# Side-chain replacements in a minibinder against UPF0102 protein G01um10142_290

Target, UPF0102 protein G01um10142_290 from the Parcubacteria group: MNTKELGFLAEGIARHYLIKKGYKILAANYKMSFGEVDIVAQKDDVVIFAEVKANNKLYEGLEPEMRVDYKKKNKLIGLATAYMLNKKLSDFPWQIDIISVIFDSENKKANIKHFKNAVNNY

Starting binder, 70 residues: MTEEELFNEWASLYLRAVEILSEYKIIVEDEDEDEDEEIPITEELLEYVANGMYLEGGEPLYTIEDLKNQ

Backbone model:
Amino acid sequence: MNTKELGFLAEGIARHYLIKKGYKILAANYKMSFGEVDIVAQKDDVVIFAEVKANNKLYEGLEPEMRVDYKKKNKLIGLATAYMLNKKLSDFPWQIDIISVIFDSENKKANIKHFKNAVNNY
Amino acid sequence: MTEEELFNEWASLYLRAVEILSEYKIIVEDEDEDEDEEIPITEELLEYVANGMYLEGGEPLYTIEDLKNQ
Repeated sequence: MNTKELGFLAEGIARHYLIKKGYKILAANYKMSFGEVDIVAQKDDVVIFAEVKANNKLYEGLEPEMRVDYKKKNKLIGLATAYMLNKKLSDFPWQIDIISVIFDSENKKANIKHFKNAVNNY
Repeated sequence: MTEEELFNEWASLYLRAVEILSEYKIIVEDEDEDEDEEIPITEELLEYVANGMYLEGGEPLYTIEDLKNQ
């Protein structure tokens, strides 16, 4: 499985997971000139901007999947703000989530972890 | 491309998705739940992945070199 395949599979799996959990998918692969987000979804009036982190388990034992660097965080906040304004959703709360998909070929598992509100600490 | 050529390209990506995912179980790890949850692999998921690979940027996801390495 190459890097491109890993990314598409992980994004598809994350979307499928969100649908199963009762989220309404508002957009996938949403792009603006200054950034992009993998999934925009909504549940209980809360809009989530989900970043999908895809990795093979052999590499993940050494790097934190939870890490969102400062530059990426600022781009996601800007994109979320613009999306909410453009879609006239500014009165709804929003948050940035991380969905980690780890492909474990040894155990034949694709493990999903959903880290809710991973960027905003109010 | 003809309709047949477009379908064959999509079909190969769909079969590739089946090949990869048939080896895996999708497991949700949730700290608030007693047990891990398994999400079934469905035709809808496979079609979504295949369409994403097919439609990416209007360029093929695979080069001739990628195909040779399969």

The site has two parts. A target helix offers nonpolar surface at Phe8, Leu9, Ile13 and Tyr17, flanked by polar groups such as Glu5, Arg15 and His16. Beside it, target residues 108 to 113 present a strand edge. The binder lays helices 1 and 2 against the target helix, pairs strand 1 with that edge, and reaches target Tyr17 with strand 2.

All structures and outcomes here are predictions from models, and none has been measured. Each mutant is made from, and compared with, the best design so far, called the template. Target residues are labelled as such; all others are the binder's.

## Tyr48→Phe

This mutant shows about the same predicted binding as the starting design. In helix 2, Tyr48 rests on target Gly12 and Arg15. With the hydroxyl gone the pose shifts: Phe48 lies against target His16 and Ile19, and its backbone hydrogen-bonds to target Arg15. The hydroxyl seems dispensable.

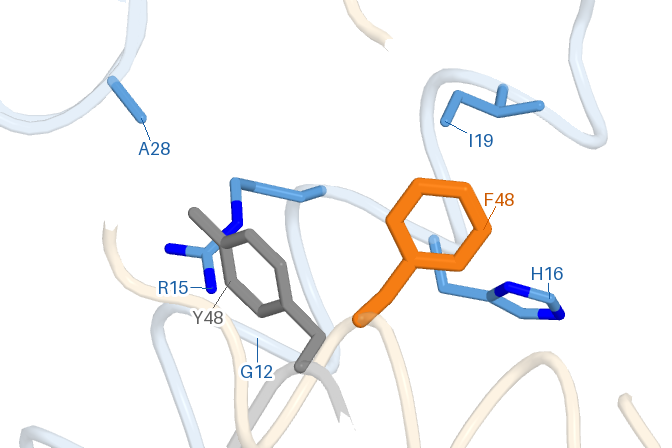
Tyr48→Phe near target Arg15, His16 and Ile19, with the old side chain gray, the new one orange and target residues blue. These views use one predicted model apiece and draw its polar contacts as dashes; only those that persist from model to model count as bonds in the text.

## Arg16→Tyr

The prediction for Arg16→Tyr is essentially no change from the template. Arg16, in helix 1, forms a salt bridge with target Glu5. In a shifted pose, tyrosine hydrogen-bonds to that glutamate and touches target Phe8 and Leu9, which may compensate for the lost charge pair.

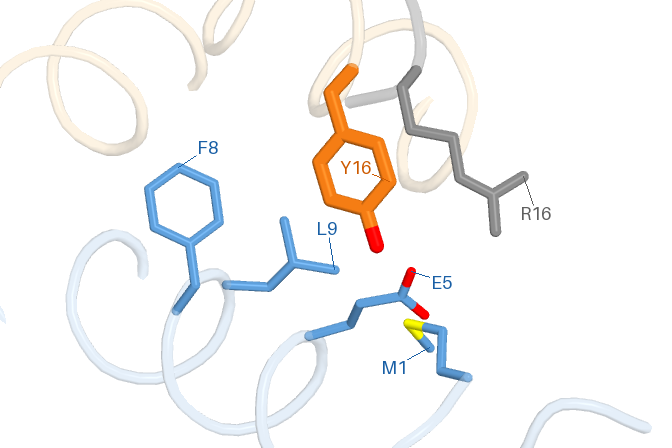
Arg16→Tyr with target Met1, Glu5, Phe8 and Leu9.

## Tyr62→Phe

The binder bearing Tyr62→Phe is expected to engage the target about as tightly as the template does. Neither ring makes lasting contact with the target from this loop, so the hydroxyl has no interface role to lose.

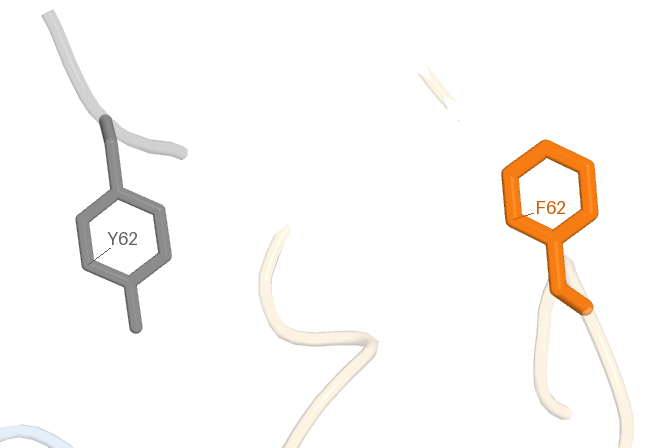
Tyr62→Phe, with the old binder overlaid on the new pose and no target residue near enough to draw.

## Tyr48→Thr

Tyr48→Thr is predicted to enhance affinity and becomes the template. Threonine gives up the ring's contact with target Gly12, sits against target Arg15 and His16, and hydrogen-bonds through its backbone to target Arg15. As the pose shifts, Leu13 reaches target Phe8 and Leu21 reaches target Ile13.

Phe48 makes the same backbone bond without a gain, so that bond is not a sufficient explanation. The smaller side chain may let helix 2 settle more comfortably.

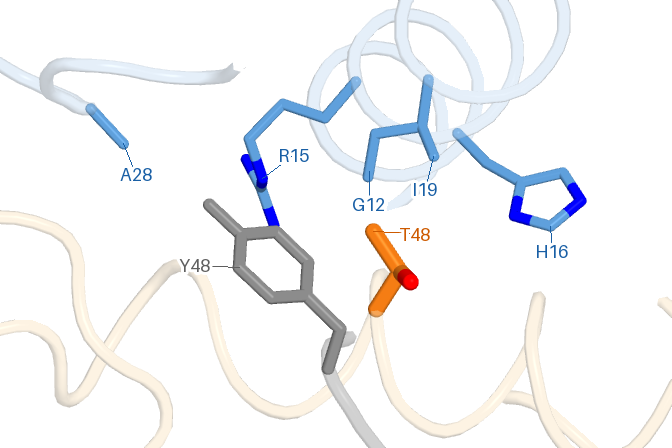
Tyr48→Thr among target Gly12, Arg15, His16 and Ile19.

## Leu45→Ile

In predicted binding, Leu45→Ile improves on the template and is carried forward. Both isomers lean on target His16 from helix 2, so the local contact explains little. The gains appear in helix 1, where Glu9 forms a salt bridge with target Lys4, Trp10 meets target Phe8, and Leu13 touches target Lys4. We will call these the Lys4/Phe8 contacts, after their target partners.

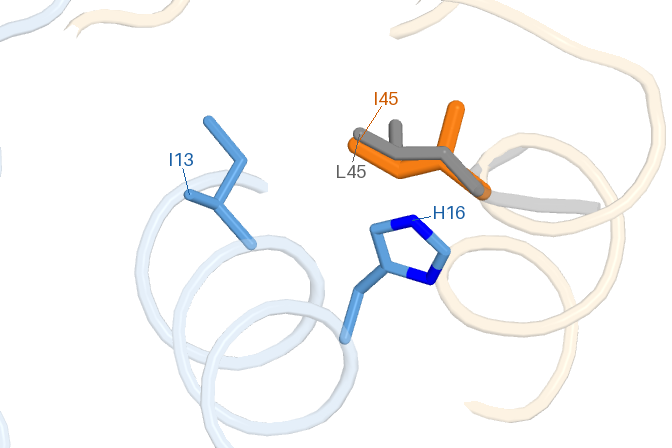
Leu45→Ile beside target Ile13 and His16.

## Glu59→Lys

The computed outcome of Glu59→Lys is a large loss of engagement. Neither side chain stays in touch with the target from this loop, yet the Lys4/Phe8 contacts disappear. Reversing the charge might disturb the binder's fold or its attraction to a lysine-rich target, but no direct contact accounts for the result.

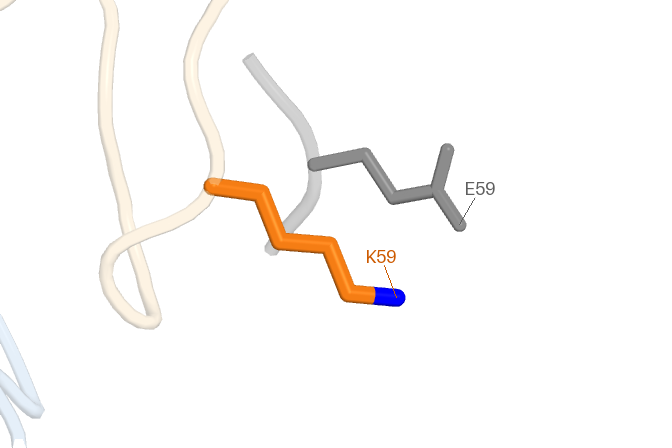
Glu59→Lys, with the old binder superposed on the new pose and no target residue within drawing range.

## Glu29→Ile

This mutant shows roughly unchanged binding in the model, and the template stands. In strand 1, Glu29 forms a salt bridge with target Lys113. Isoleucine loses it but still lies against target Asn111 and Lys113 and keeps the backbone hydrogen bond to target Ile112. Strand pairing appears to matter more here than charge.

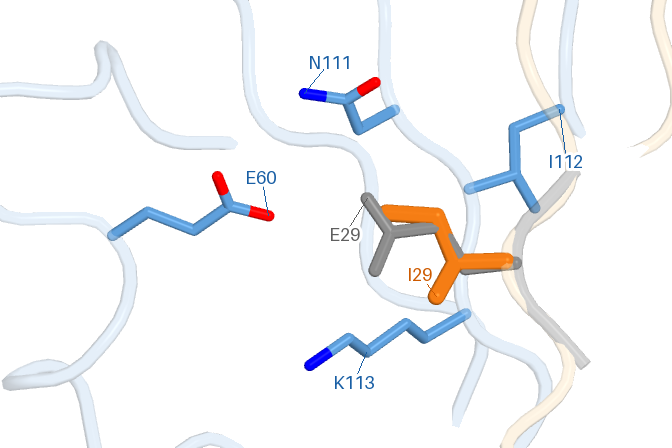
Glu29→Ile beside target Asn111, Ile112 and Lys113.

## Glu44→Gln

The prediction for Glu44→Gln is a steep regression from the template. Glu44, in helix 2, only grazes target His16 and Lys20. Glutamine grazes just the histidine, and the Lys4/Phe8 contacts are lost. Attraction to the nearby positive charge may help, although such faint contacts hardly explain so large an effect.

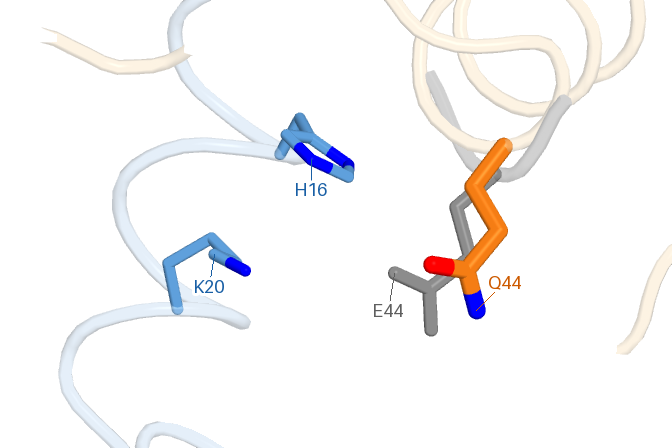
Glu44→Gln near target His16 and Lys20.

## Gly52→Glu

The binder bearing Gly52→Glu is expected to engage the target far less tightly. The loop glycine brushes target Phe8, Arg15 and Asn29. Glutamate gains a salt bridge with target Arg15 but presses against the like charge of target Glu11, and the Lys4/Phe8 contacts go. Repulsion, or the loss of glycine's backbone freedom, plausibly outweighs the new bridge.

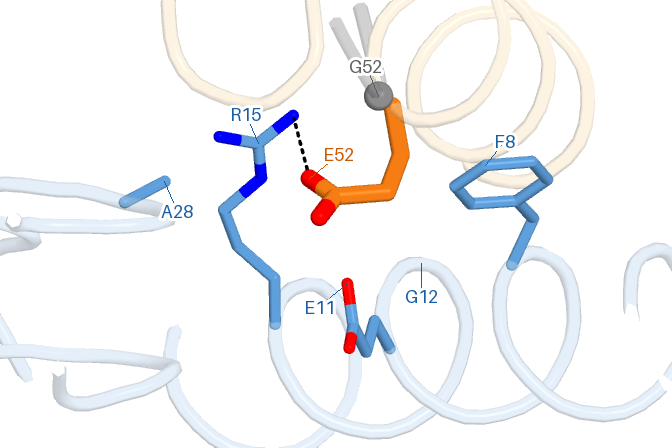
Gly52→Glu with target Phe8, Glu11 and Arg15.

## Glu29→Ile + Ile45→Leu + Tyr62→Phe

This combination is predicted to enhance affinity and becomes the template, with Thr48 retained. Ile29 again keeps the strand pairing without the salt bridge to target Lys113. The restored Leu45 touches target His16 as isoleucine did, and Phe62 stays clear of the target.

The contacts do not explain the gain, and no single replacement can take the credit. On earlier templates, Glu29→Ile and Tyr62→Phe are each neutral and isoleucine beats leucine at 45, so their effects seem to depend on context.

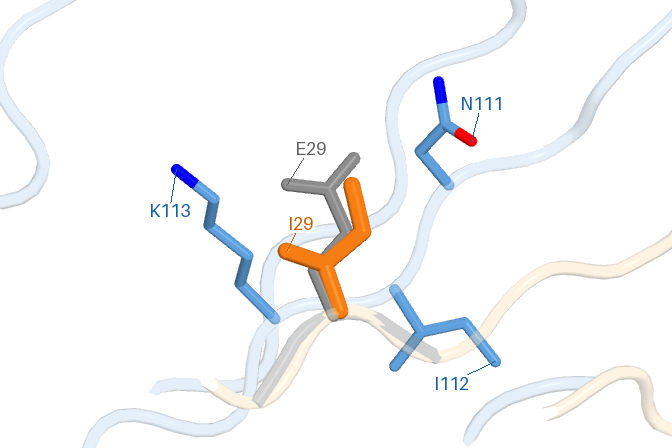
Glu29→Ile from the combined mutant, with target Asn111, Ile112 and Lys113.

## Leu45→Tyr

In predicted binding, Leu45→Tyr is a long step backward. Tyrosine keeps leucine's contact with target His16 and adds target Ile13, but Ala17 and Val49 both lose target Leu9. A position that accepts leucine or isoleucine probably cannot take this ring without displacing its neighbors.

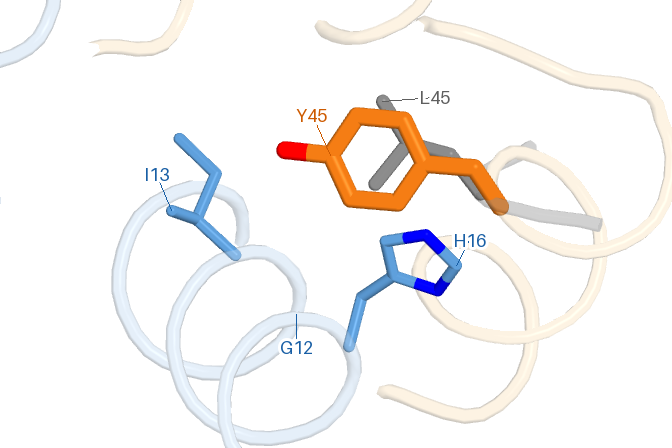
Leu45→Tyr against target Gly12, Ile13 and His16.

## Leu21→Tyr

The computed outcome of Leu21→Tyr is a severe loss. Leu21, in helix 1, rests on target Leu9. Tyrosine adds a hydrogen bond to that residue's backbone and touches target Ile13, while Trp10 leaves target Phe8 and Val49 leaves target Leu9. The larger, more polar group seems to gain its own contacts at the expense of the surrounding fit.

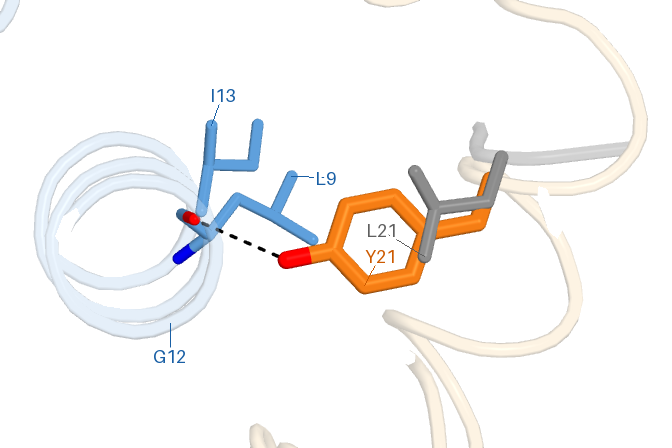
Leu21→Tyr next to target Leu9, Gly12 and Ile13.

## Leu13→Lys

This mutant shows reduced binding in the model. From helix 1, Leu13 spans target Lys4, Glu5 and Phe8, whereas lysine keeps only the phenylalanine. Trp10 and Tyr14 lose that ring, and Glu9 loses its salt bridge. A positive charge is likely unwelcome between an aromatic surface and target Lys4.

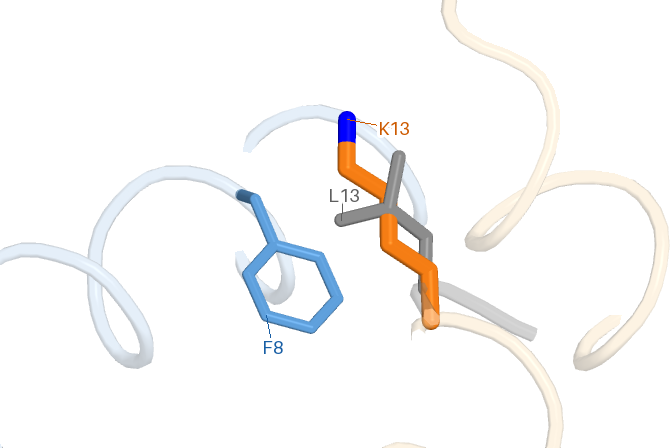
Leu13→Lys by target Phe8, with the old binder overlaid on the new pose.

## Tyr14→Glu

The prediction for Tyr14→Glu is a major regression. Both side chains reach target Phe8 from helix 1, but a carboxylate is a poor partner for a nonpolar ring and may also pack badly within the binder. Farther away, Val49 loses target Leu9 and Ile27 loses target Lys109.

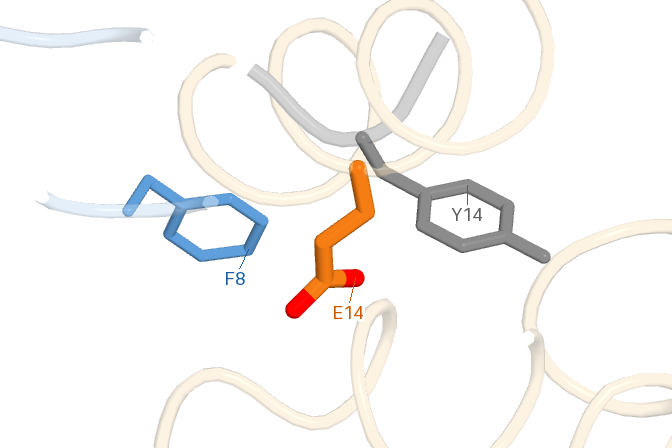
Tyr14→Glu facing target Phe8.

## Ile39→Glu

The binder bearing Ile39→Glu is expected to engage the target much less tightly. In strand 2, Ile39 covers target Tyr17. Glutamate abandons it for a salt bridge with target Lys20. Water competes for charged groups, so the new pair probably cannot repay the lost nonpolar packing.

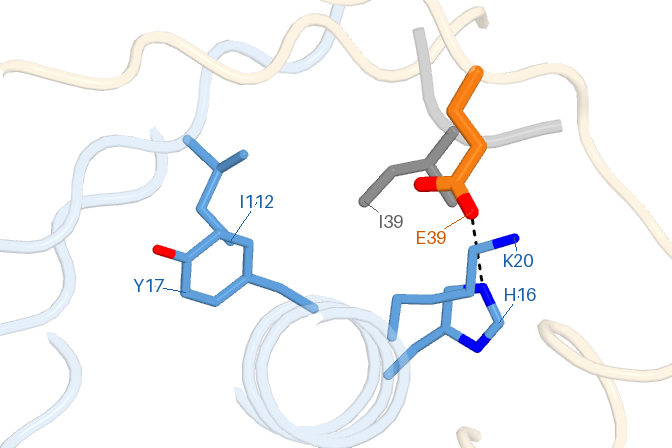
Ile39→Glu among target His16, Tyr17, Lys20 and Ile112.

## Arg16→Lys

Arg16→Lys is predicted to roughly preserve affinity, and the template keeps arginine. Lysine still lies along target Met1 and Glu5, although the salt bridge to the glutamate is gone. As with tyrosine, that bridge appears optional.

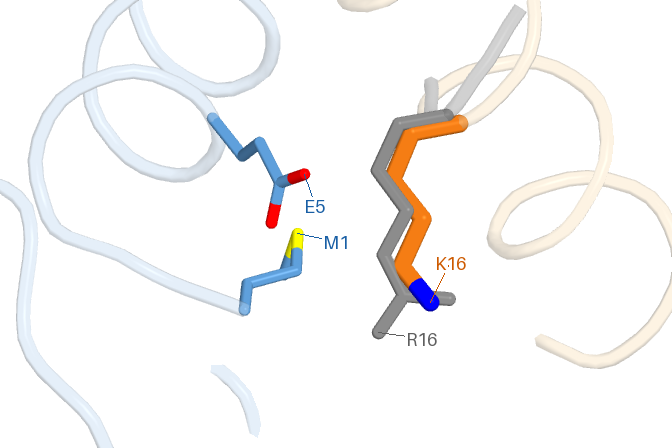
Arg16→Lys alongside target Met1 and Glu5.

## Glu23→Gly + Ile27→Val + Glu43→Asp

In predicted binding, this combination is a step backward. Glycine removes the salt bridge from Glu23 to target Lys108 and may loosen the end of helix 1. Val27 keeps isoleucine's contact with target Lys109 and its backbone bonds to target Ala110 and Ile112. Position 43, in helix 2, has no persistent target partner in either form.

The Lys4/Phe8 contacts also vanish. Gly23 is a reasonable suspect, but no mutant tests it alone.

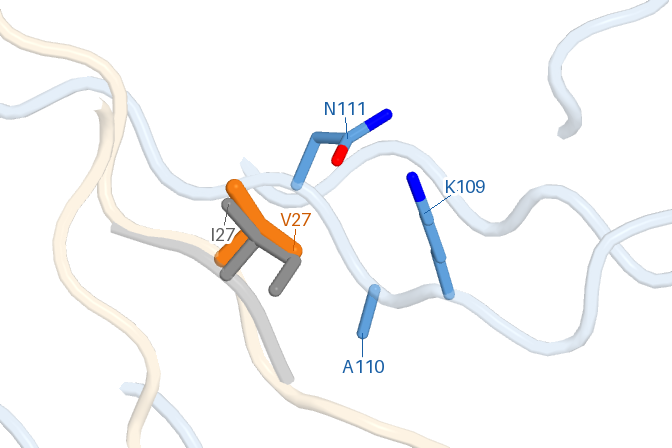
Ile27→Val from the combined mutant, with target Lys109, Ala110 and Asn111.

## Arg16→Ile

The computed outcome of Arg16→Ile is a loss. Isoleucine gives up arginine's salt bridge and its contact with target Met1, and only skims target Glu5. The Lys4/Phe8 contacts go too. Since tyrosine and lysine are tolerated, the position seems to need reach and a polar tip more than a positive charge.

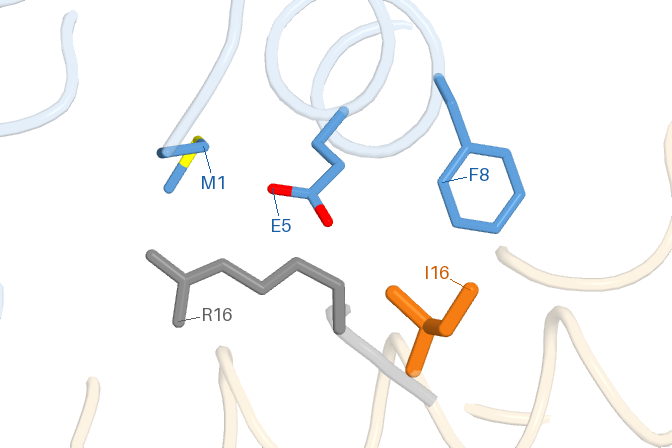
Arg16→Ile near target Met1, Glu5 and Phe8.

## Ile26→Trp

This mutant shows sharply reduced binding in the model. Ile26, in strand 1, fits against target Ile13 and Ile112, joining the two parts of the site. Tryptophan touches neither, and the pose shifts. Its backbone bonds to target Ala110, but Lys25 loses its bond to that residue and Ile27 its bond to target Ile112. The indole is probably too bulky for the strands to stay properly paired.

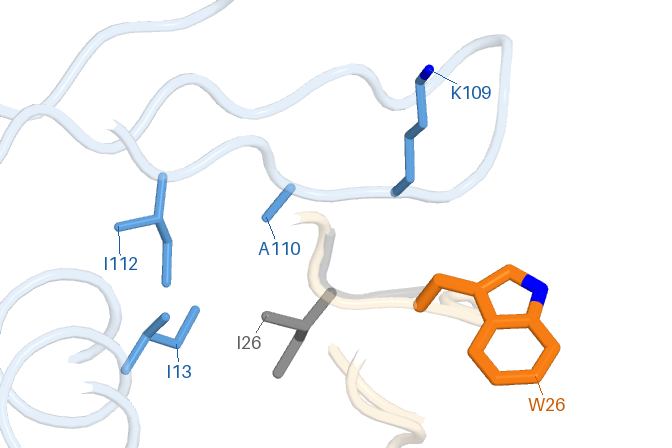
Ile26→Trp with target Ile13, Lys109, Ala110 and Ile112.

## What the predictions favor

The best design is the Glu29→Ile + Ile45→Leu + Tyr62→Phe mutant, which differs from the start by Glu29→Ile + Tyr48→Thr + Tyr62→Phe. It is predicted to bind far better than the starting design, and its interface is modelled with confidence.

Final binder: MTEEELFNEWASLYLRAVEILSEYKIIVIDEDEDEDEEIPITEELLETVANGMYLEGGEPLFTIEDLKNQ

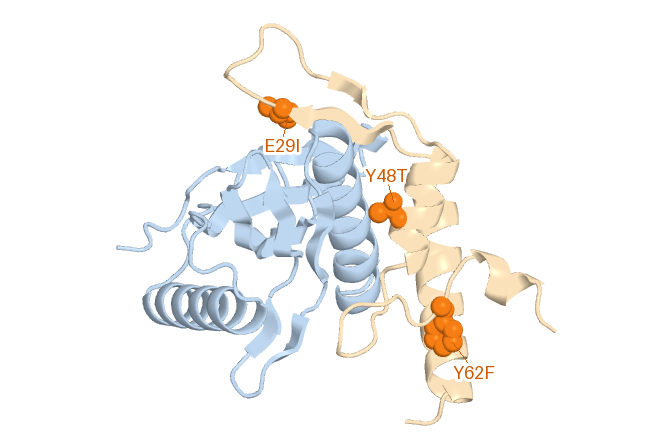
The final complex, with the target pale blue, the binder pale orange and side chains that differ from the start shown as orange spheres.

Along the target helix, the predictions favor closely fitted nonpolar side chains: Trp10, Leu13 and Tyr14 around target Phe8, Ile20 and Leu21 on target Leu9, and Ile39 on target Tyr17. Beside target Arg15 and His16, they favor a small threonine at 48 and leucine or isoleucine at 45. Position 16 suits a long side chain with a polar end that reaches target Glu5.

At the strand edge, they favor continuous backbone pairing from Lys25 to Ile29, with a compact Ile26 against target Ile13 and Ile112. Salt bridges from Glu9 to target Lys4 and from Glu23 to target Lys108 accompany the best design, while position 29 can do without one.

The predictions argue against large rings at 21, 26 and 45, charges at 13, 14 and 39, and glutamate in place of Gly52. They also favor keeping Glu44 and Glu59, even though these make little or no contact with the target.